The binder covered an arginine-rich face of an ASCH domain-containing protein from the Terrabacteria group, made up largely of loops and short strands, with a contribution from helices. Nothing was measured in the lab: the structures were predicted, and each effect was called from a computed score for the interface.

Target sequence: MSSRVLLLSVRPKYAYKIFEGIKEVELRRTRPRLQEGDLVIVYASSPKKALMGAFNVDKIVQKPLEDLWNEVSEKAAISHSEFCSYYNGLSVGCGIFLNKIYYFPQPVELERLRQAWSDFRPPQSYRYLKPTEVNIVESIAQFDITSFSSKYQTTFNLL

Starting minibinder, 85 residues: MTDFSKMSDAELNAALEEAAAEYNAATGEDYLADDFVQEILAANVKRSKTDPELKAFFDYLEESDDTIDLRHYADFLRQVLRLAQ

Co-folded model of the target and the binder:
């Protein structure tokens, strides 16, 4: 029911492509619980080790790999060889389509993040953030997450 | 205490699903198994400061550039399940 905020670990190579606007879909082996409009905060893993920005979810698909590739090949910013290598041994994959992206003015490096959130540990794939954790990220990144909340309707629904 | 050392990948995944369901029932969360893994790891950060083996494990995970494609996935799950007990 309520919007979720996901903290997503992404390899630096692909995180850069997301925030350059080149990569419009993020590929995963399992499907997180995300809906259209949900917010995703991106942590770029080692060696970058920083929160880089956020995006809203456009849609999520879970499909047999052949069908998935046909849908994502122009948007995933990876080669077919990389796709096949990532999904080696699997028959189904997941695509998280990005809608709006927001690159933080300054990446929040892990060492700086731990000054405000001393027990922070980057997730192996992803984790959901609690409201208090979201507030920490908003403060450090100087980022107003409410402008990216799912289900925001700047044009009012018909009453 | 459950011995995870002899479980197959399928048995480990089933044990993880059961542990996640128990966690959700106790906390009111609706985490999938992968979400539960991250919650268990997060809950053990403080302990890792005084447990050298756990610290080494967390340092390894933090330095990985592919945080979901671990070479020894079954051993990773065994460690998480042991922490969850």
């Amino acid at each position: 029911m309520s919007s979720r905020v996901l903290l997503l670990s992404v390899r630096p190579k692909y995180a850069y492509k997301i925030f350059e606007g080149i990569k419009e879909v993020e590929l995963r082996r399992t499907r997180p619980r995300l809906q259209e409009g949900d917010l995703v905060i991106v942590y770029a893993s080692s060696p970058k080790k920083a929160l880089m920005g956020a995006f809203n979810v456009d849609k999520i698909v879970q499909k047999p790999l052949e069908d998935l590739w046909n849908e994502v090949s122009e948007k995933a910013a990876i080669s077919h060889s990389e796709f096949c290598s990532y999904y080696n041994g699997l028959s189904v994959g997941c695509g998280i389509f990005l809608n709006k992206i927001y690159y933080f003015p300054q990446p929040v490096e892990l060492e700086r993040l731990r000054q405000a959130w001393s027990d922070f540990r980057p997730p192996q794939s992803y984790r959901y953030l609690k409201p208090t954790e979201v507030n920490i990220v908003e403060s450090i990144a100087q980022f107003d997450i409410t402008s990216f909340s799912s289900k925001y309707q700047t044009t009012f629904n018909l009453l | 205490m459950t011995d995870f050392s002899k479980m197959s990948d399928a048995e480990l995944n089933a044990a993880l699903e059961e542990a996640a369901a128990e966690y959700n029932a106790a906390t009111g969360e609706d985490y999938l198994a992968d979400d539960f893994v991250q919650e268990i790891l997060a809950a053990n950060v403080k302990r890792s400061k005084t447990d050298p083996e756990l610290k080494a494990f967390f340092d390894y995970l933090e330095e990985s550039d592919d945080t979901i494609d671990l070479r020894h996935y079954a051993d990773f799950l065994r460690q998480v399940l042991r922490l969850a007990q």

The binder's second helix, third helix and the loop after them met the target's stretch from Asp119 to Tyr128, with acidic side chains reaching the surrounding basic residues. Below, residues belong to the binder unless marked as the target's.

## Variant 1

The pair p.Gln38Asn + p.Thr67Asn was inferior by the score to the starting design. In helix 2, the shorter Asn38 still hydrogen-bonded to the target's backbone but lost the bond to target Arg121. Loop residue 67 gave up its contacts with target Ser9 and Gln124 and touched target Ser125 instead. Either loss could have mattered.

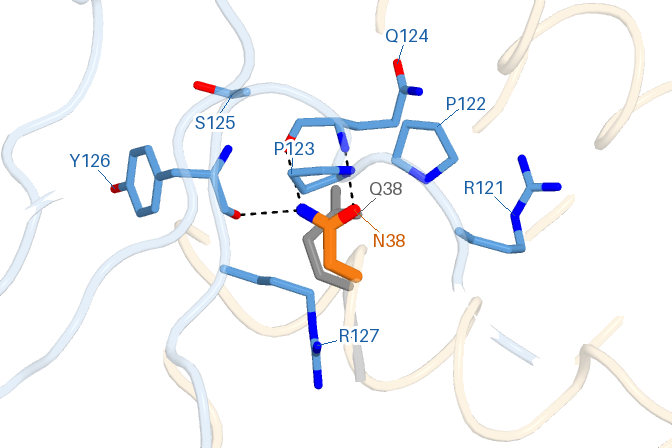
Position 38 with p.Gln38Asn near target Arg121 to Arg127, with the old side chain gray, the new one orange and target residues blue. Only one of the repeated predictions is pictured each time, with dashes for its possible hydrogen bonds; the text follows the consensus of the predictions, so the two can differ.

## Variant 2

With p.Leu61Trp + p.Glu63Leu, both in helix 3, the design was predicted to bind far worse, and no reliable pose emerged. Leu61 had rested against target Gln124, while Glu63 had bonded to target Ser46 and Lys49. Tryptophan may have been too bulky, and leucine cannot make glutamate's polar side-chain bonds.

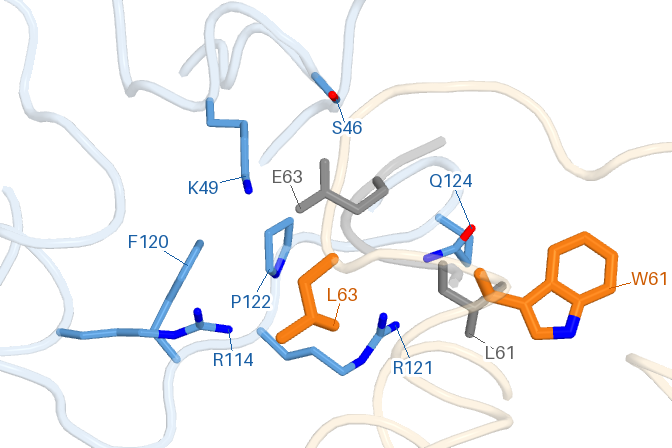
The changes p.Leu61Trp + p.Glu63Leu, overlaid on the earlier pose, near target Ser46, Lys49 and Gln124.

## Variant 3

The calculation strongly disfavored p.Glu39Asp + p.Phe58Gln and could not place the binder with confidence. Glu39 had only grazed target Lys130, whereas Phe58 in helix 3 had lain against target Arg121. Losing an aromatic ring beside that arginine was a plausible cause, though it was not tested alone.

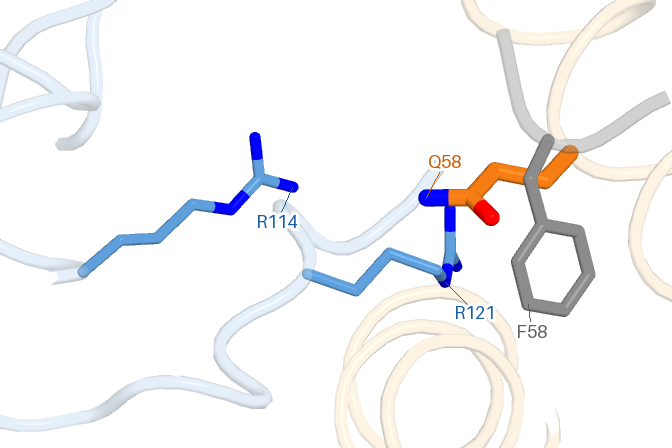
The change p.Phe58Gln, overlaid on the earlier pose, near target Arg114 and Arg121.

## Variant 4

Combining p.Leu61Pro + p.Asp66Glu was predicted to be very damaging, leaving the binding mode uncertain. Proline lacks a backbone NH and may have distorted helix 3 where Leu61 met target Gln124. The loop change kept its charge but lengthened a side chain that had touched target Arg11.

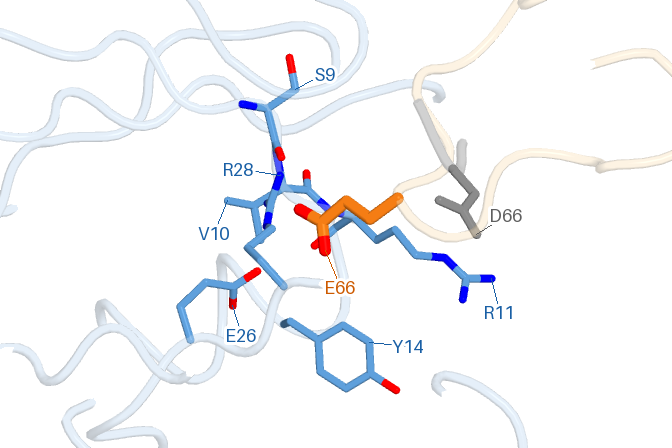
The change p.Asp66Glu, overlaid on the earlier pose, near target Ser9, Arg11 and Arg28.

## Variant 5

The design carrying p.Asp35Glu + p.Glu39Gln in helix 2 was superior by the score and became the current lead. Asp35 had simply leaned on target Tyr128, while the longer Glu35 packed against and hydrogen-bonded to both target Tyr126 and Tyr128. Gln39, whose amide can donate hydrogen bonds, engaged the backbone of target Tyr128. Both changes plausibly contributed, and Glu29 also gained a salt bridge to target Arg4.

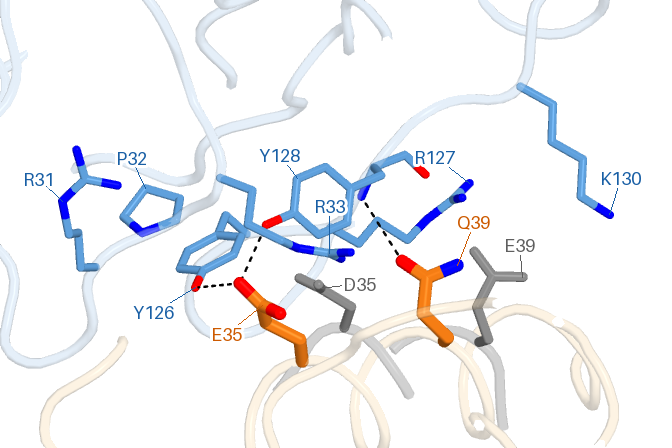
The changes p.Asp35Glu + p.Glu39Gln near target Tyr126, Tyr128 and Lys130.

## Variant 6

The changes p.Ala10Glu + p.Lys46Arg were predicted to be harmless but brought no clear gain, so neither was kept. Position 10 in helix 1 stayed out of the interface. Arg46 in helix 2 formed a new salt bridge to target Asp119, perhaps offset by the loss of the one from Glu29 to target Arg4.

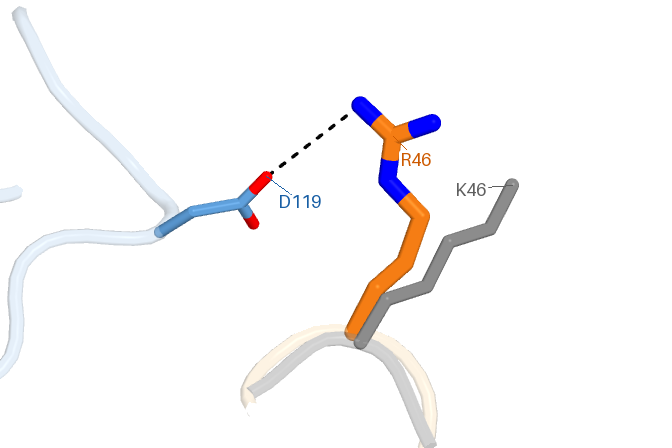
The change p.Lys46Arg near target Asp119.

## Variant 7

For p.Lys46Arg + p.Glu62Asp, the prediction was much worse binding than for the current lead. This time Arg46 found no stable partner. Glu62 in helix 3 had bridged target Lys49 and Arg114 while touching target Leu110. Aspartate, one carbon shorter, kept only target Arg114, suggesting that reach mattered as well as charge.

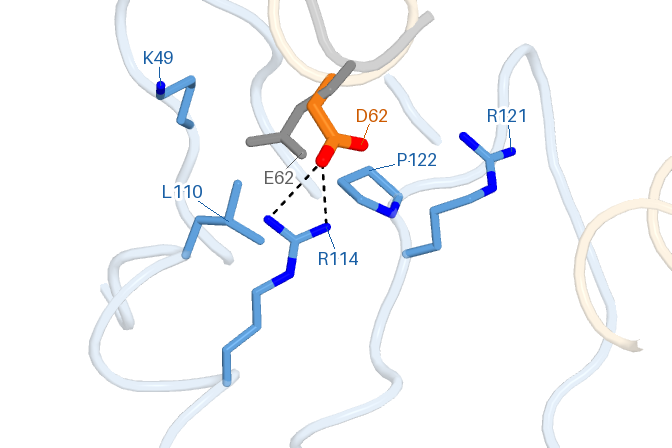
The change p.Glu62Asp near target Lys49, Leu110 and Arg114.

## Variant 8

The calculation disfavored p.Glu62Asp + p.Val80Phe. Asp62 paired with target Arg114 and Arg121 but again missed target Lys49 and Leu110, so the new salt bridge apparently did not compensate. Position 80 in helix 4 made no lasting target contact with either side chain.

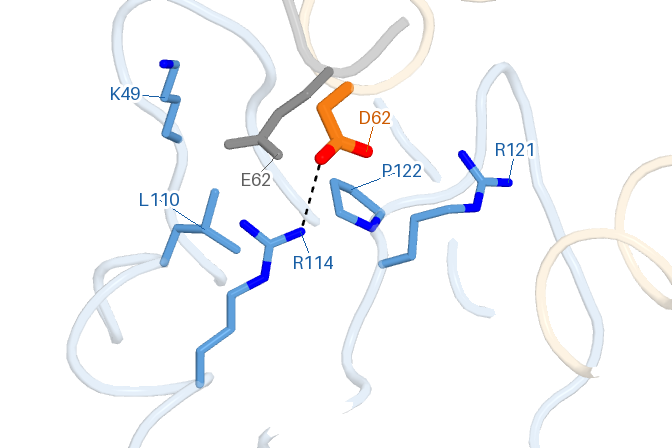
The change p.Glu62Asp near target Lys49, Arg114 and Arg121.

## Variant 9

Together, p.Tyr31Met + p.Gln38Asp were predicted to be harmful. Met31 lost the packing that the loop tyrosine had made on target Tyr128, and neighboring Asp30 lost its salt bridge to target Arg33. Asp38 added hydrogen bonds to the backbone of target Ser125 and Tyr126, but these extra contacts did not make the pair an improvement.

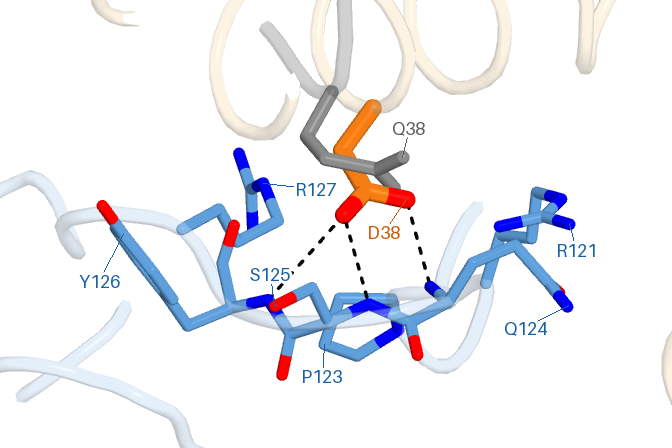
The change p.Gln38Asp near target Pro123, Gln124, Ser125 and Tyr126.

## Variant 10

With p.Lys46Arg + p.Ser64Phe, the design was predicted to bind far better and became the current lead. Arg46 had no persistent contact. Ser64, in the loop after helix 3, had only brushed target Gln124, whereas Phe64 hydrogen-bonded to it through its own backbone. Asp65 gained a backbone-to-backbone bond with target Ser125, and Asp66 a salt bridge to target Arg29.

The phenylalanine may therefore have settled the loop into a better-fitting shape. Since p.Lys46Arg had brought no gain in earlier pairings, p.Ser64Phe was the likelier cause, though it was not isolated.

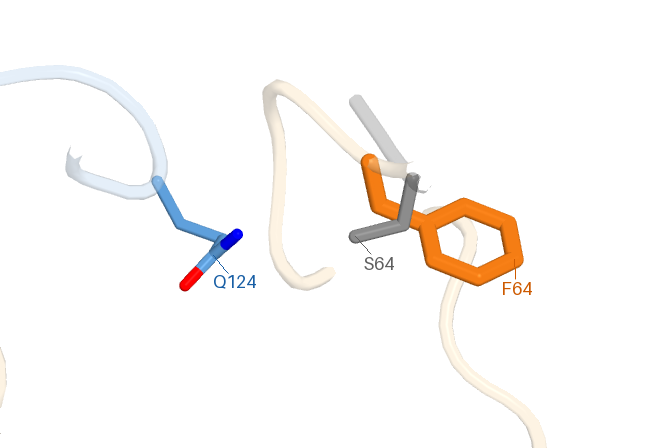
The change p.Ser64Phe near target Gln124.

## Variant 11

The pair p.Glu62Phe + p.Asp65Lys was far inferior by the score and yielded no trustworthy pose. Phenylalanine could not replace the salt bridges from Glu62 to target Lys49 and Arg114. Lysine put a positive charge where Asp65 had paired with target Arg11, probably turning attraction into repulsion.

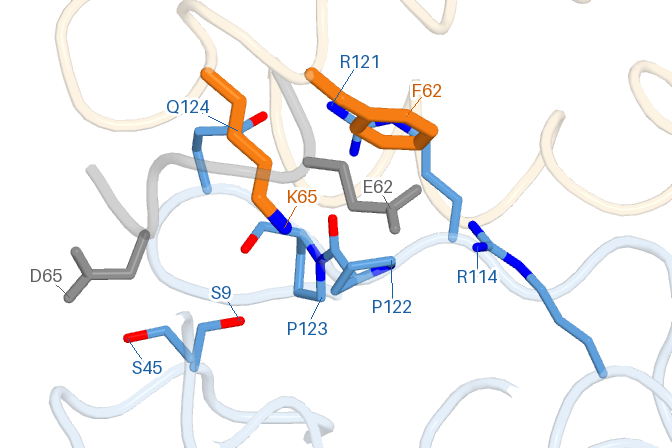
The changes p.Glu62Phe + p.Asp65Lys, overlaid on the earlier pose, near target Ser45, Arg114 and Arg121.

## Variant 12

Introducing p.Glu35Ala + p.Glu63Ala was predicted to be damaging. Ala35 still touched target Tyr126 and Tyr128 but could not hydrogen-bond to them, and Ala63 lost its hold on target Ser46 and Lys49. The binder shifted and Asp30 lost its salt bridges, suggesting that one or both glutamates had helped fix the pose.

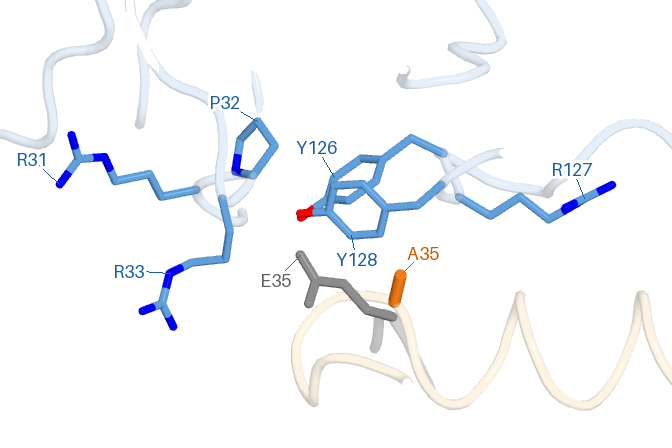
The change p.Glu35Ala near target Tyr126, Arg127 and Tyr128.

## Variant 13

The loop changes p.Asp30Pro + p.Asp66Val were heavily disfavored by the calculation, which found no dependable placement. Asp30 had paired with target Arg4 and Arg33, and Asp66 with target Arg29. Neither replacement could form salt bridges, and proline may also have strained its loop.

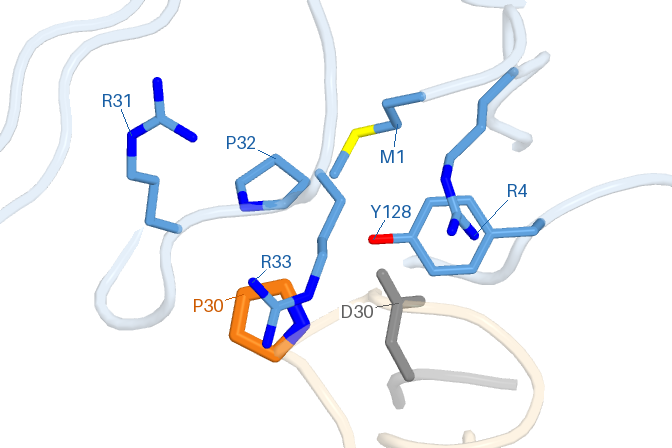
The change p.Asp30Pro, overlaid on the earlier pose, near target Arg4 and Arg33.

## Variant 14

Predicted binding was much worse with p.Leu32Met + p.Asp65Phe. Loop position 32 remained at the fringe of the interface. Phe65 packed against target Ser9, Arg11 and Ser45 but lost the salt bridge to target Arg11 and the backbone bond to target Ser125. Asp69 also let go of target Arg11. Nonpolar packing seemed a poor substitute for charge pairing here.

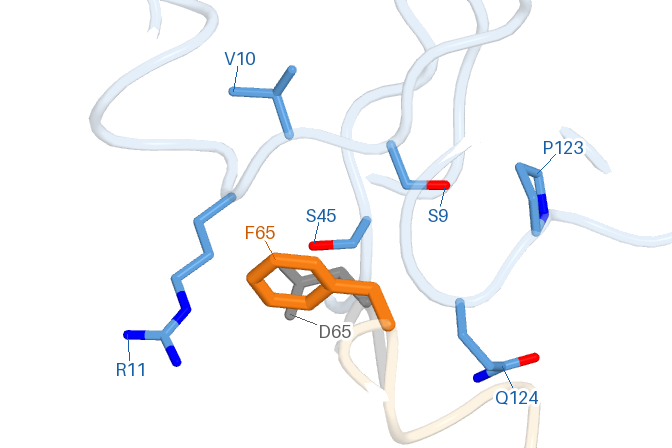
The change p.Asp65Phe near target Ser9, Arg11 and Ser45.

## Variant 15

The changes p.Ile68Thr + p.Asp69Gly were predicted to be tolerated, scoring about level with the current lead, and were not kept. Thr68 only skimmed target Arg29, where isoleucine had packed, and Gly69 lost the salt bridge to target Arg11. That bridge may have been dispensable because Asp65 still engaged the same arginine.

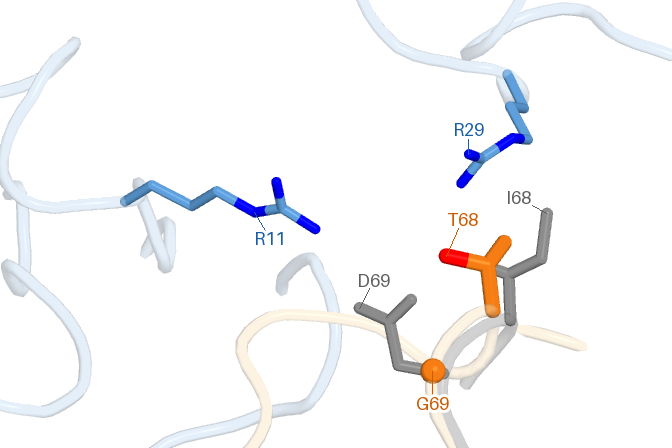
The changes p.Ile68Thr + p.Asp69Gly near target Arg11 and Arg29.

## Variant 16

The combination p.Ala10Glu + p.Glu62Asp was predicted to be very harmful. Glu10 remained away from the target. Asp62 contacted target Arg114, Arg121 and Pro122 but once more lost target Lys49 and Leu110. All three variants with Asp62 fell behind, each with a different partner change, which pointed to the shortened side chain.

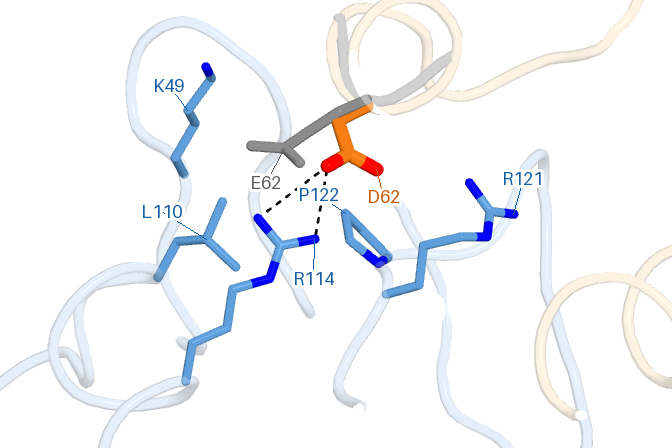
The change p.Glu62Asp near target Lys49, Leu110, Arg114, Arg121 and Pro122.

## What the predictions favored

The best design was variant 10, carrying p.Asp35Glu + p.Glu39Gln + p.Lys46Arg + p.Ser64Phe. It was predicted to bind far better than the starting design, with a confidently modelled interface.

Final sequence: MTDFSKMSDAELNAALEEAAAEYNAATGEDYLADEFVQQILAANVRRSKTDPELKAFFDYLEEFDDTIDLRHYADFLRQVLRLAQ

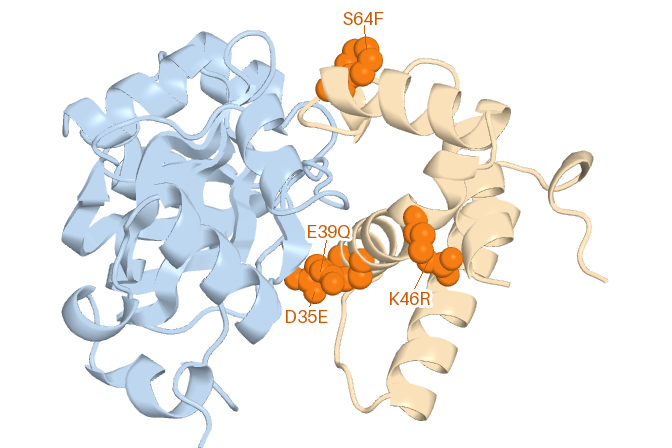
The final complex, with the target pale blue, the binder pale orange and side chains that differ from the start as orange spheres.

The predictions favored acids facing the target's basic residues: Asp30 at target Arg4 and Arg33, Glu63 at target Lys49, Asp65 at target Arg11, and Asp66 at target Arg29. Position 62 appeared to need glutamate's length to span target Lys49 and Arg114.

Along the target's Arg121 to Tyr128 stretch, they favored long polar side chains at 35, 38 and 39, aromatic rings at 31 and 58, and leucine at 61. Phenylalanine was preferred at 64, where the loop met the target through backbone hydrogen bonds. Positions 10, 68 and 69 looked permissive, and Arg46 had no clear benefit of its own.

Changes to avoid, by these calculations, were shortening Glu62 or Gln38, replacing the central acids with nonpolar or basic residues, and putting proline at 30 or proline or tryptophan at 61. Because every change came in a pair, these single-position preferences remained inferences.